# Tuning an antibody Fv against a DUSAM domain protein

The target is a DUSAM domain-containing protein from Archangiaceae, possibly just one domain of it. Its binding site is mostly helical, mixing hydrophobic and charged side chains.

Target sequence: MNEPHDWDKVLGLYARLERNEAIEPNADVHALCRRVARDVAISDDDAERALLTTQGTETLVREMRRRIFEGSRRLSRAFAESDRRKKSGDVAGAREVLEGVLAVEIVPLYRQHATTMLDYVDDPED

Starting Fv: VH: EVQLVESGGGLVQPGGSLRLSCAASGFNIRLKEMHWVRQAPGKGLEWVASIFPIFGYTYYADSVKGRFTISADTSKNTAYLQMNSLRAEDTAVYYCARDRDPDEPFFDLAIEYWGQGTLVTVSS VL: DIQMTQSPSSLSASVGDRVTITCRASQSIDDDLAWYQQKPGKAPKLLIYSGDELQSGVPSRFSGSRSGTDFTLTISSLQPEDFATYYCQQGLLFYGIITFGQGTKVEIK

Computed backbone of the complex, before any changes:
């Protein structure tokens, strides 16, 4: 599991882009982008290609931010709905919701969370 | 009905230790992200630490890293904040808090439920 | 650390005034920002979530809006019970990093 500081730093870079500010292309920024690209399932080749230019770096930052935010929201919705169904006795439906996340989610951390919740759904807590 | 009740505050000397408790009712603490937020007298809110028990995640503000430990005992439905190497600047009311339940497909991290707070005073 | 820049730090206003408070997020979080009201000796109360969604039981005179990384809380017609301190807050669900603005105290003129 990667440190929240890396993802926070990428979100900081994105905030600069939203203010129409340039991202300084230095070794620290490139190292950060490589680590976070890996975290969100962007291949090393795609990340290196993006980092060759300023525009590519900006596109990479926007895509990493998109995967972080969209994945978080997708997972949070699924957790709430799955828990609601389990509490109402619909264990099969609770499982289906979480399996639906795994069908589309590629970010490893979010997949791990969905799998953990599937284990919880199957656990008879009575 | 969701309720959070903090306890364990008090007067402690610099360098000392204290453990805060947050007893939760109305929900399963294992399934929710829980927070400690503090407020020094006359000052603003400062996030301290978070735990999401089912996932095993803990996160800390830089000001407390290495000194404070957040934990949960899901069998007691209780979260804890172990505070070591206390300093005068740790003097504050400490709130236990829990995120809002989502009711829409899109939602954010907003804190809906707060305890009453427990005062920690670090003074010689 | 992530920083929330909240302004003003205090303001004086009369009942019926329109009040505007602004937060700038240190990172883009789309509409993932919350607003809280706090009265002396009390825990904070959630007013607005997701940047512009009104929490249940909160009067409609409260509203939130966003422009880029700048978020605004508006009270359209200030009431006596609205004299309090207001905080903005951001964070991600699975990272536990939460940042509050420094607060805006709204005082009676």
């Amino acid at each position: 599991m990667n440190e929240p500081h890396d993802w926070d730093k990428v979100l900081g870079l994105y905030a600069r882009l939203e203010r129409n500010e340039a991202i300084e292309p230095n070794a620290d920024v490139h190292a950060l982008c490589r680590r976070v690209a890996r975290d969100v399932a962007i291949s090393d080749d795609d990340a290196e290609r993006a980092l060759l230019t300023t525009q590519g770096t900006e596109t990479l930052v926007r895509e990493m931010r998109r995967r972080i935010f969209e994945g978080s929201r997708r997972l949070s919705r699924a957790f709430a709905e799955s828990d609601r169904r389990k509490k109402s006795g619909d264990v099969a439906g609770a499982r289906e919701v979480l399996e639906g996340v795994l069908a589309v989610e590629i970010v490893p951390l979010y997949r791990q969370h969905a799998t953990t919740m599937l284990d919880y759904v199957d656990d008879p807590e009575d | 009905e969701v309720q959070l009740v903090e306890s364990g505050g008090g007067l402690v000397q610099p360098g000392g230790s204290l453990r805060l408790s947050c007893a939760a009712s109305g929900f399963n603490i294992r399934l929710k992200e829980m927070h400690w937020v503090r407020q020094a007298p006359g000052k603003g809110l400062e996030w301290v630490a978070s735990i999401f028990p089912i996932f095993g995640y803990t996160y800390y503000a830089d000001s407390v890293k290495g000194r404070f430990t957040i934990s949960a005992d899901t069998s007691k439905n209780t979260a804890y904040l172990q505070m070591n190497s206390l300093r005068a600047e740790d003097t504050a009311v400490y709130y236990c808090a829990r995120d809002r339940d989502p009711d829409e497909p899109f939602f954010d991290l907003a804190i809906e439920y707060w305890g009453q707070g427990t005062l920690v005073t670090v003074s010689s | 650390d992530i920083q929330m820049t909240q302004s003003p730090s205090s303001l004086s206003a009369s009942v019926g005034d329109r009040v505007t408070i602004t937060c700038r997020a240190s990172q883009s979080i789309d509409d993932d920002l919350a607003w809280y009201q706090q009265k002396p000796g009390k825990a904070p109360k959630l007013l607005i979530y997701s940047g512009d969604e009104l929490q249940s039981g909160v009067p409609s005179r409260f509203s939130g809006s966003r422009s880029g990384t700048d978020f605004t809380l508006t009270i359209s017609s200030l009431q006596p019970e609205d004299f309090a301190t207001y905080y903005c807050q951001q964070g991600l669900l699975f990272y536990g990093i939460i940042t509050f603005g420094q607060g805006t105290k709204v005082e009676i003129k």

Every structure and outcome here comes from computational prediction and assessment of the interface, not from measurement. Numbering runs sequentially along each chain, without an antibody scheme. Binder residues are marked heavy or light, and all others are the target's. Each mutant is built on the reference, the best design so far, and its swaps carry forward only if it becomes the new reference.

## Loops around target Phe79 and His113

The first mutant swaps heavy Arg30 to Tyr and heavy Tyr57 to Thr. The arginine grazes Tyr120 and Asp123, and the original tyrosine rests on His113. This design is a poorer predicted binder. Heavy Tyr30 meets Tyr120, but heavy Thr57 has no stable partner and the pose shifts. Threonine may be too short to reach His113.

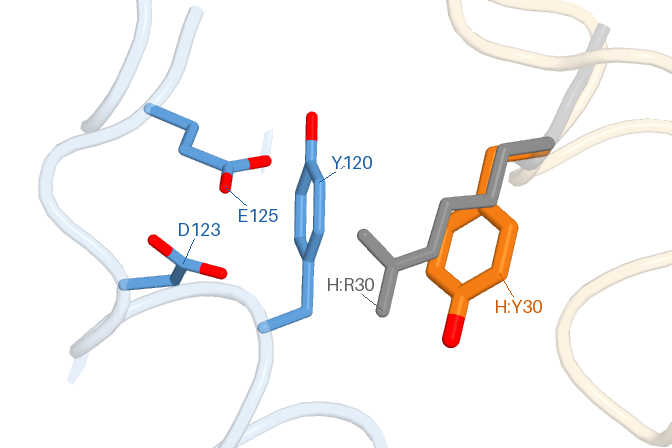
Heavy Arg30 to Tyr near target Tyr120 and Asp123, with the old side chain gray, the new orange and target residues blue. Here and below, any dashes link polar atoms that lie close in one sampled model; a bond that most other predictions lack is treated as absent in the text.

Next, the light chain takes Ile29 to Val, Leu93 to Phe and Phe94 to Pro. The first two only skim the target, while light Phe94 lies against Ser72, Leu75, Phe79 and His113. Predicted binding is about the same, so the reference stays. Light Val29 remains peripheral, light Pro94 keeps only His113, and light Phe93 covers Leu75, Ser76 and Phe79. The new ring probably stands in for the lost one.

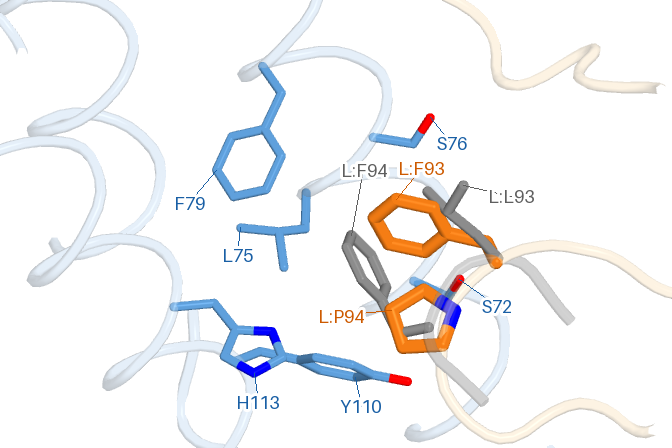
Light Phe94 to Pro and Leu93 to Phe, with target Leu75, Ser76, Phe79 and His113.

In heavy CDR3, Phe106 to Ile accompanies Phe107 to Tyr. The former brushes Arg73 and Arg77, and the latter touches Ser76. The mutant outperforms in silico and becomes the reference. Heavy Ile106 has no lasting contact, heavy Tyr107 leans on Arg77, and light Ser28 gains hydrogen bonds to Leu11 and Arg65. A hydroxyl may suit this polar surface, though neither swap is tested alone.

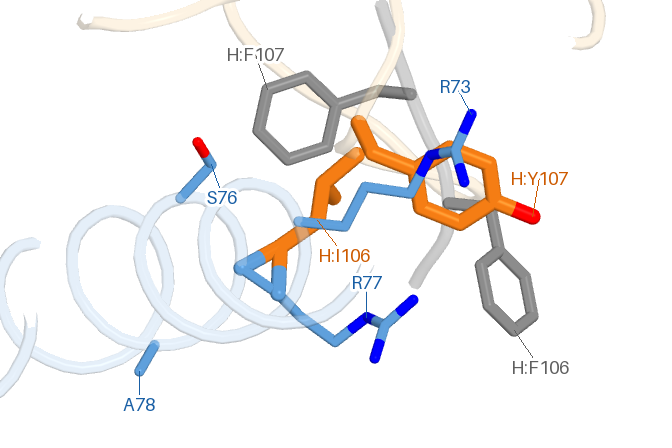
Heavy Phe106 to Ile and Phe107 to Tyr, with target Arg73, Ser76 and Arg77.

Heavy Phe55 to Leu replaces a ring touching His113 and Thr116, while light Gly51 to Ala alters a residue with no stable contact. The prediction hardly moves, and the reference holds. Heavy Leu55 keeps both partners and adds Phe79, and light Ala51 stays unengaged. Aromaticity seems unnecessary at heavy 55.

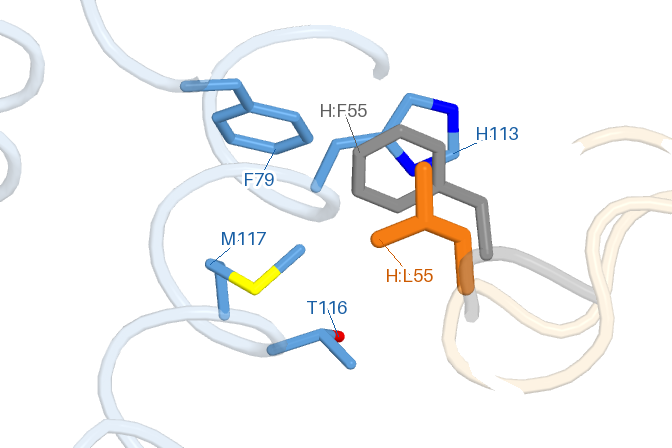
Heavy Phe55 to Leu, with target Phe79, His113 and Thr116.

Heavy Phe55 to Leu returns alongside heavy Phe52 to Trp and light Tyr95 to Ile. Heavy Phe52 touches Phe79, and light Tyr95 spans Trp7, Leu109, Tyr110 and His113. The result is a better predicted binder and the new reference. Heavy Trp52 and Leu55 both meet Phe79, the leucine also adds Met117, and light Ile95 retains Trp7 and Tyr110. The pose shifts, and heavy Glu104 forms a salt bridge with Arg84. The gain may come from this overall reseating.

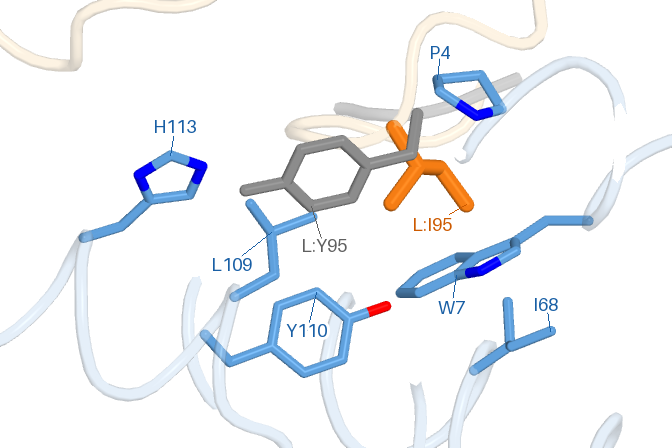
Light Tyr95 to Ile, with target Trp7, Leu109, Tyr110 and His113.

## Polar contacts and their hydrophobic neighbors

Heavy Leu55 to Asp is paired with light Asp30 to Val. The leucine sits among Phe79, His113, Thr116 and Met117, and the original aspartate forms a salt bridge with Arg73. This mutant is predicted to bind far worse. Heavy Asp55 hydrogen-bonds to Gln112 and His113 but leaves Phe79 and Met117, and light Val30 loses the bridge. Charge in a greasy patch and the missing ion pair could both cost.

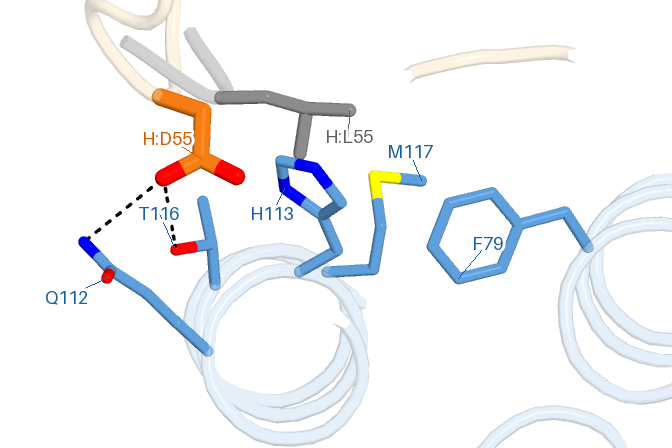
Heavy Leu55 to Asp, with target Phe79, Gln112, His113 and Met117.

The heavy chain next takes Glu104 to Pro and Tyr107 to His. The glutamate pairs with Arg84, close to the like-charged Glu81, and the tyrosine now touches Ser76 and Phe79. The design underperforms badly in silico. Neither replacement holds a contact, the pose shifts, and light Gln27 loses Leu11 and Ala15. This heavy loop may help position the whole Fv.

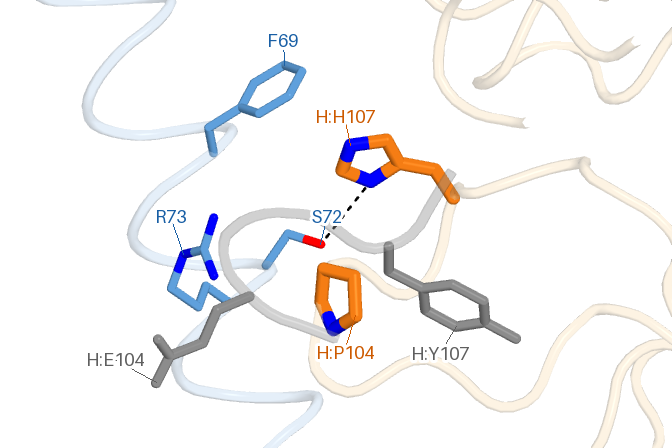
Heavy Glu104 to Pro and Tyr107 to His, with the old binder overlaid on the new pose near target Phe69, Ser72 and Arg73.

Another mutant combines heavy Pro102 to Leu, light Leu93 to Pro and light Ile98 to Val. Heavy Pro102 touches Ala80 and Asp83, light Leu93 makes a backbone hydrogen bond to Ser72, and light Ile98 has no regular partner. Predicted binding is essentially level, and the reference remains. The same contacts persist, suggesting they depend little on these particular side chains.

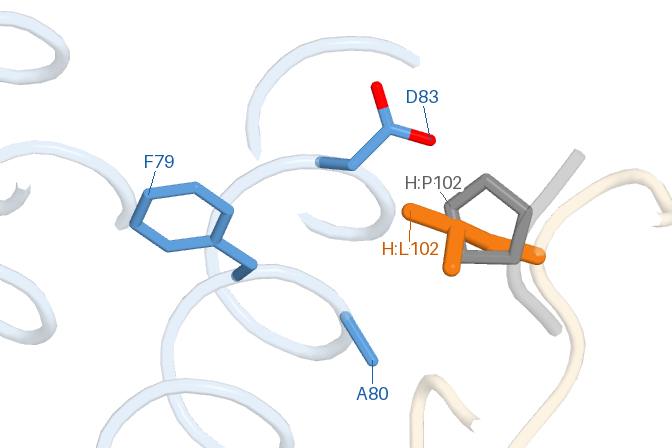
Heavy Pro102 to Leu, with target Phe79, Ala80 and Asp83.

Heavy Tyr107 to Phe, beside Ser76 and Phe79, comes with light Gln27 to Glu. The glutamine touches Ala15 and hydrogen-bonds to Arg65 and the Leu11 backbone. A much poorer predicted binder results. Heavy Phe107 keeps only Ser76, and light Glu27 merely rests on Leu11. Each swap removes a hydrogen-bond donor, which may explain the cost of such similar shapes.

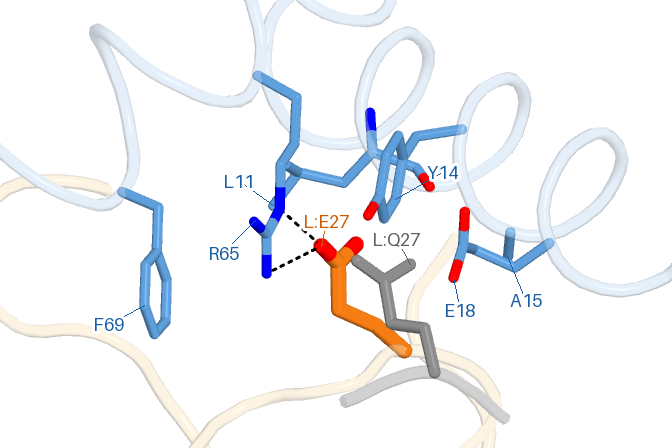
Light Gln27 to Glu, with target Leu11, Ala15 and Arg65.

Heavy Gly26 to Pro, heavy Leu55 to Tyr and light Ile95 to Lys follow. The glycine is unengaged, the leucine occupies the Phe79 patch, and the isoleucine touches Trp7 and Tyr110. In silico, this mutant falls far below the reference. Heavy Pro26 adds no contact, heavy Tyr55 loses Phe79 and His113, and light Lys95 trades its aromatic partners for Pro4 and a salt bridge with Asp8. That bridge apparently cannot offset the lost packing.

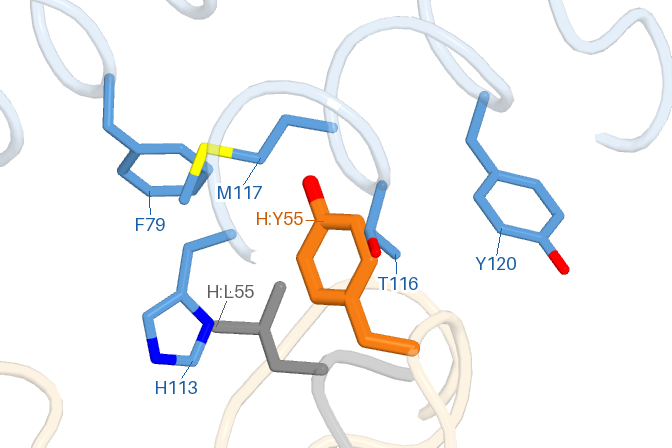
Heavy Leu55 to Tyr, with target Phe79, His113, Thr116 and Met117.

## The CDR3 loops around target Ser76

The light chain now takes Ser28 to Gln, Asp32 to Glu and Phe94 to Asp. Light Ser28 hydrogen-bonds to Glu18 and Arg65, light Asp32 pairs with Arg73, and light Phe94 nestles among Leu75, Ser76, Phe79 and His113. Binding is predicted to be far worse. No reliable arrangement emerges, so new contacts are unknown. Placing a charge in the ring's hydrophobic site is a plausible cause.

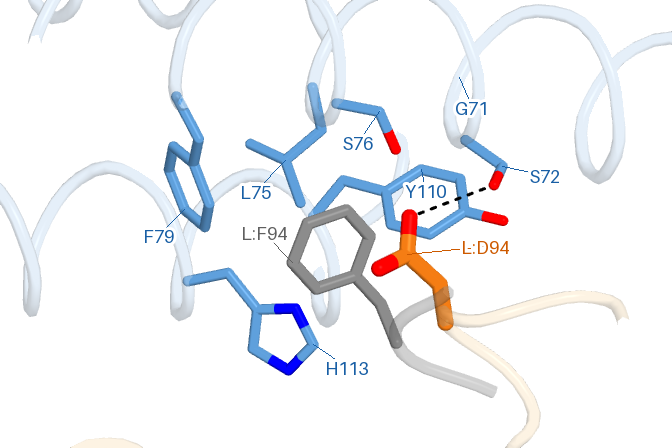
Light Phe94 to Asp, with target Leu75, Phe79 and His113.

Light Phe94 to Gln alters the same site, together with heavy Arg30 to Ile and heavy Tyr57 to Met. The arginine grazes Tyr120, and the tyrosine contacts His113. This mutant underperforms severely in silico, and its placement is too uncertain to read. Losing aromatic rings beside His113 may be responsible.

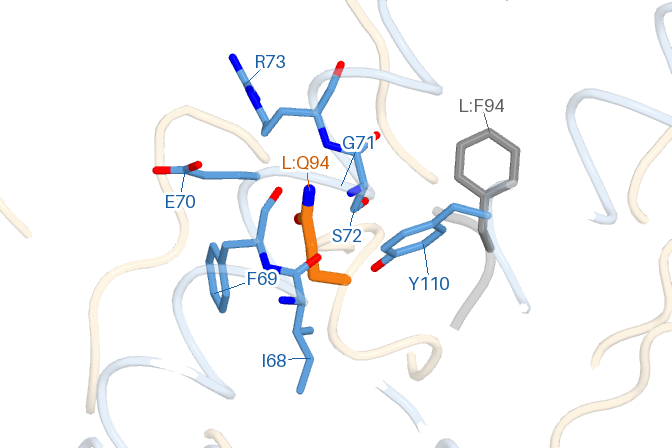
Light Phe94 to Gln, with the mutant overlaid on the reference pose near target Phe69, Ser72 and Tyr110.

Heavy Ile106 to Leu joins heavy Tyr107 to His. Both old residues touch Ser76, with the isoleucine also on Arg77 and the tyrosine on Phe79. The design is predicted to bind worse. Heavy Leu106 disengages, heavy His107 moves to Arg73, and heavy Glu104 loses its salt bridge. The smaller ring may seat this loop less well.

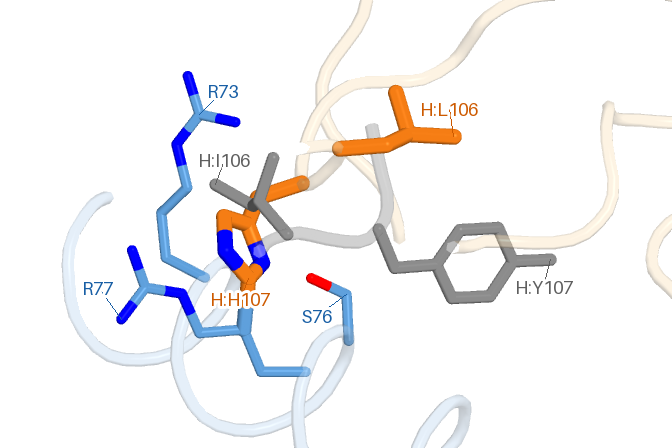
Heavy Ile106 to Leu and Tyr107 to His, with the old binder overlaid on the new pose near target Arg73, Ser76 and Arg77.

Heavy Tyr107 to Met is combined with light Phe94 to Ile and light Ile97 to Phe. Both original rings touch Ser76 and Phe79, while light Ile97 meets Asp8 and Leu11. The mutant is a far poorer predicted binder. With no dependable pose, contacts cannot explain why, though removing both rings is a reasonable suspect.

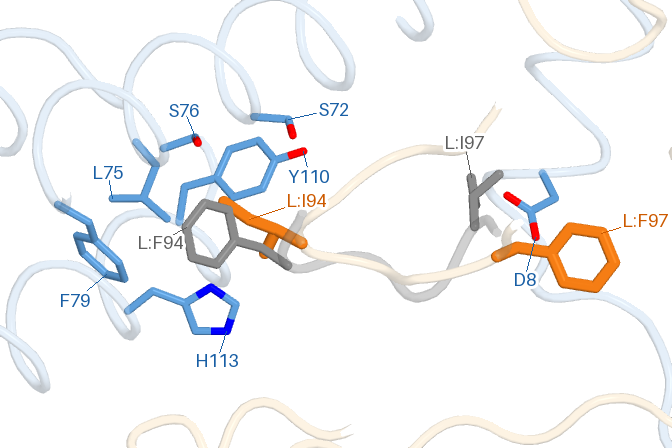
Light Phe94 to Ile and Ile97 to Phe, with target Asp8, Leu75, Phe79 and His113.

## The whole interface

The best design carries heavy Phe52 to Trp, Phe55 to Leu, Phe106 to Ile and Phe107 to Tyr, plus light Tyr95 to Ile. It is predicted to bind far better than the start, with a confidently modelled interface.

Best Fv: VH: EVQLVESGGGLVQPGGSLRLSCAASGFNIRLKEMHWVRQAPGKGLEWVASIWPILGYTYYADSVKGRFTISADTSKNTAYLQMNSLRAEDTAVYYCARDRDPDEPIYDLAIEYWGQGTLVTVSS VL: DIQMTQSPSSLSASVGDRVTITCRASQSIDDDLAWYQQKPGKAPKLLIYSGDELQSGVPSRFSGSRSGTDFTLTISSLQPEDFATYYCQQGLLFIGIITFGQGTKVEIK

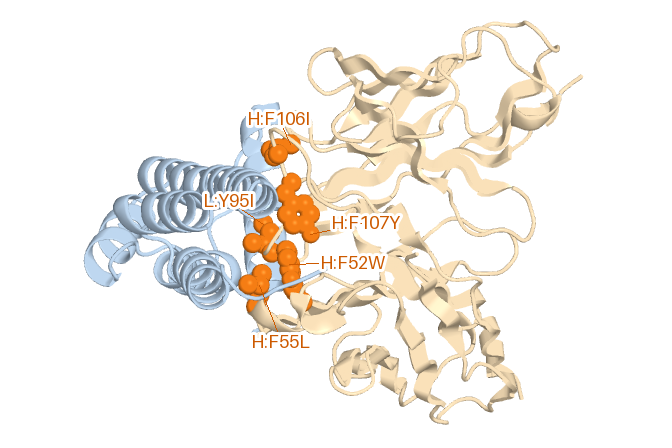
The final complex, with the target pale blue, the binder pale orange and changed side chains as orange spheres.

Because the swaps come in groups, lessons about single positions are inferences. The predictions favor hydrophobic cover around target Phe79 and His113: Trp at heavy 52, Leu or Phe at heavy 55, Tyr at heavy 57 and 107, and Phe at light 94, or perhaps light 93 instead. Ile suits heavy 106 and light 95. Around this core, they favor acids at heavy 104 and light 30 and 32, facing target arginines, and neutral hydrogen-bonding side chains at light 27 and 28. They disfavor charge at heavy 55 or light 94 and 95, replacing heavy Tyr107, and removing the light 94 ring without a neighboring substitute.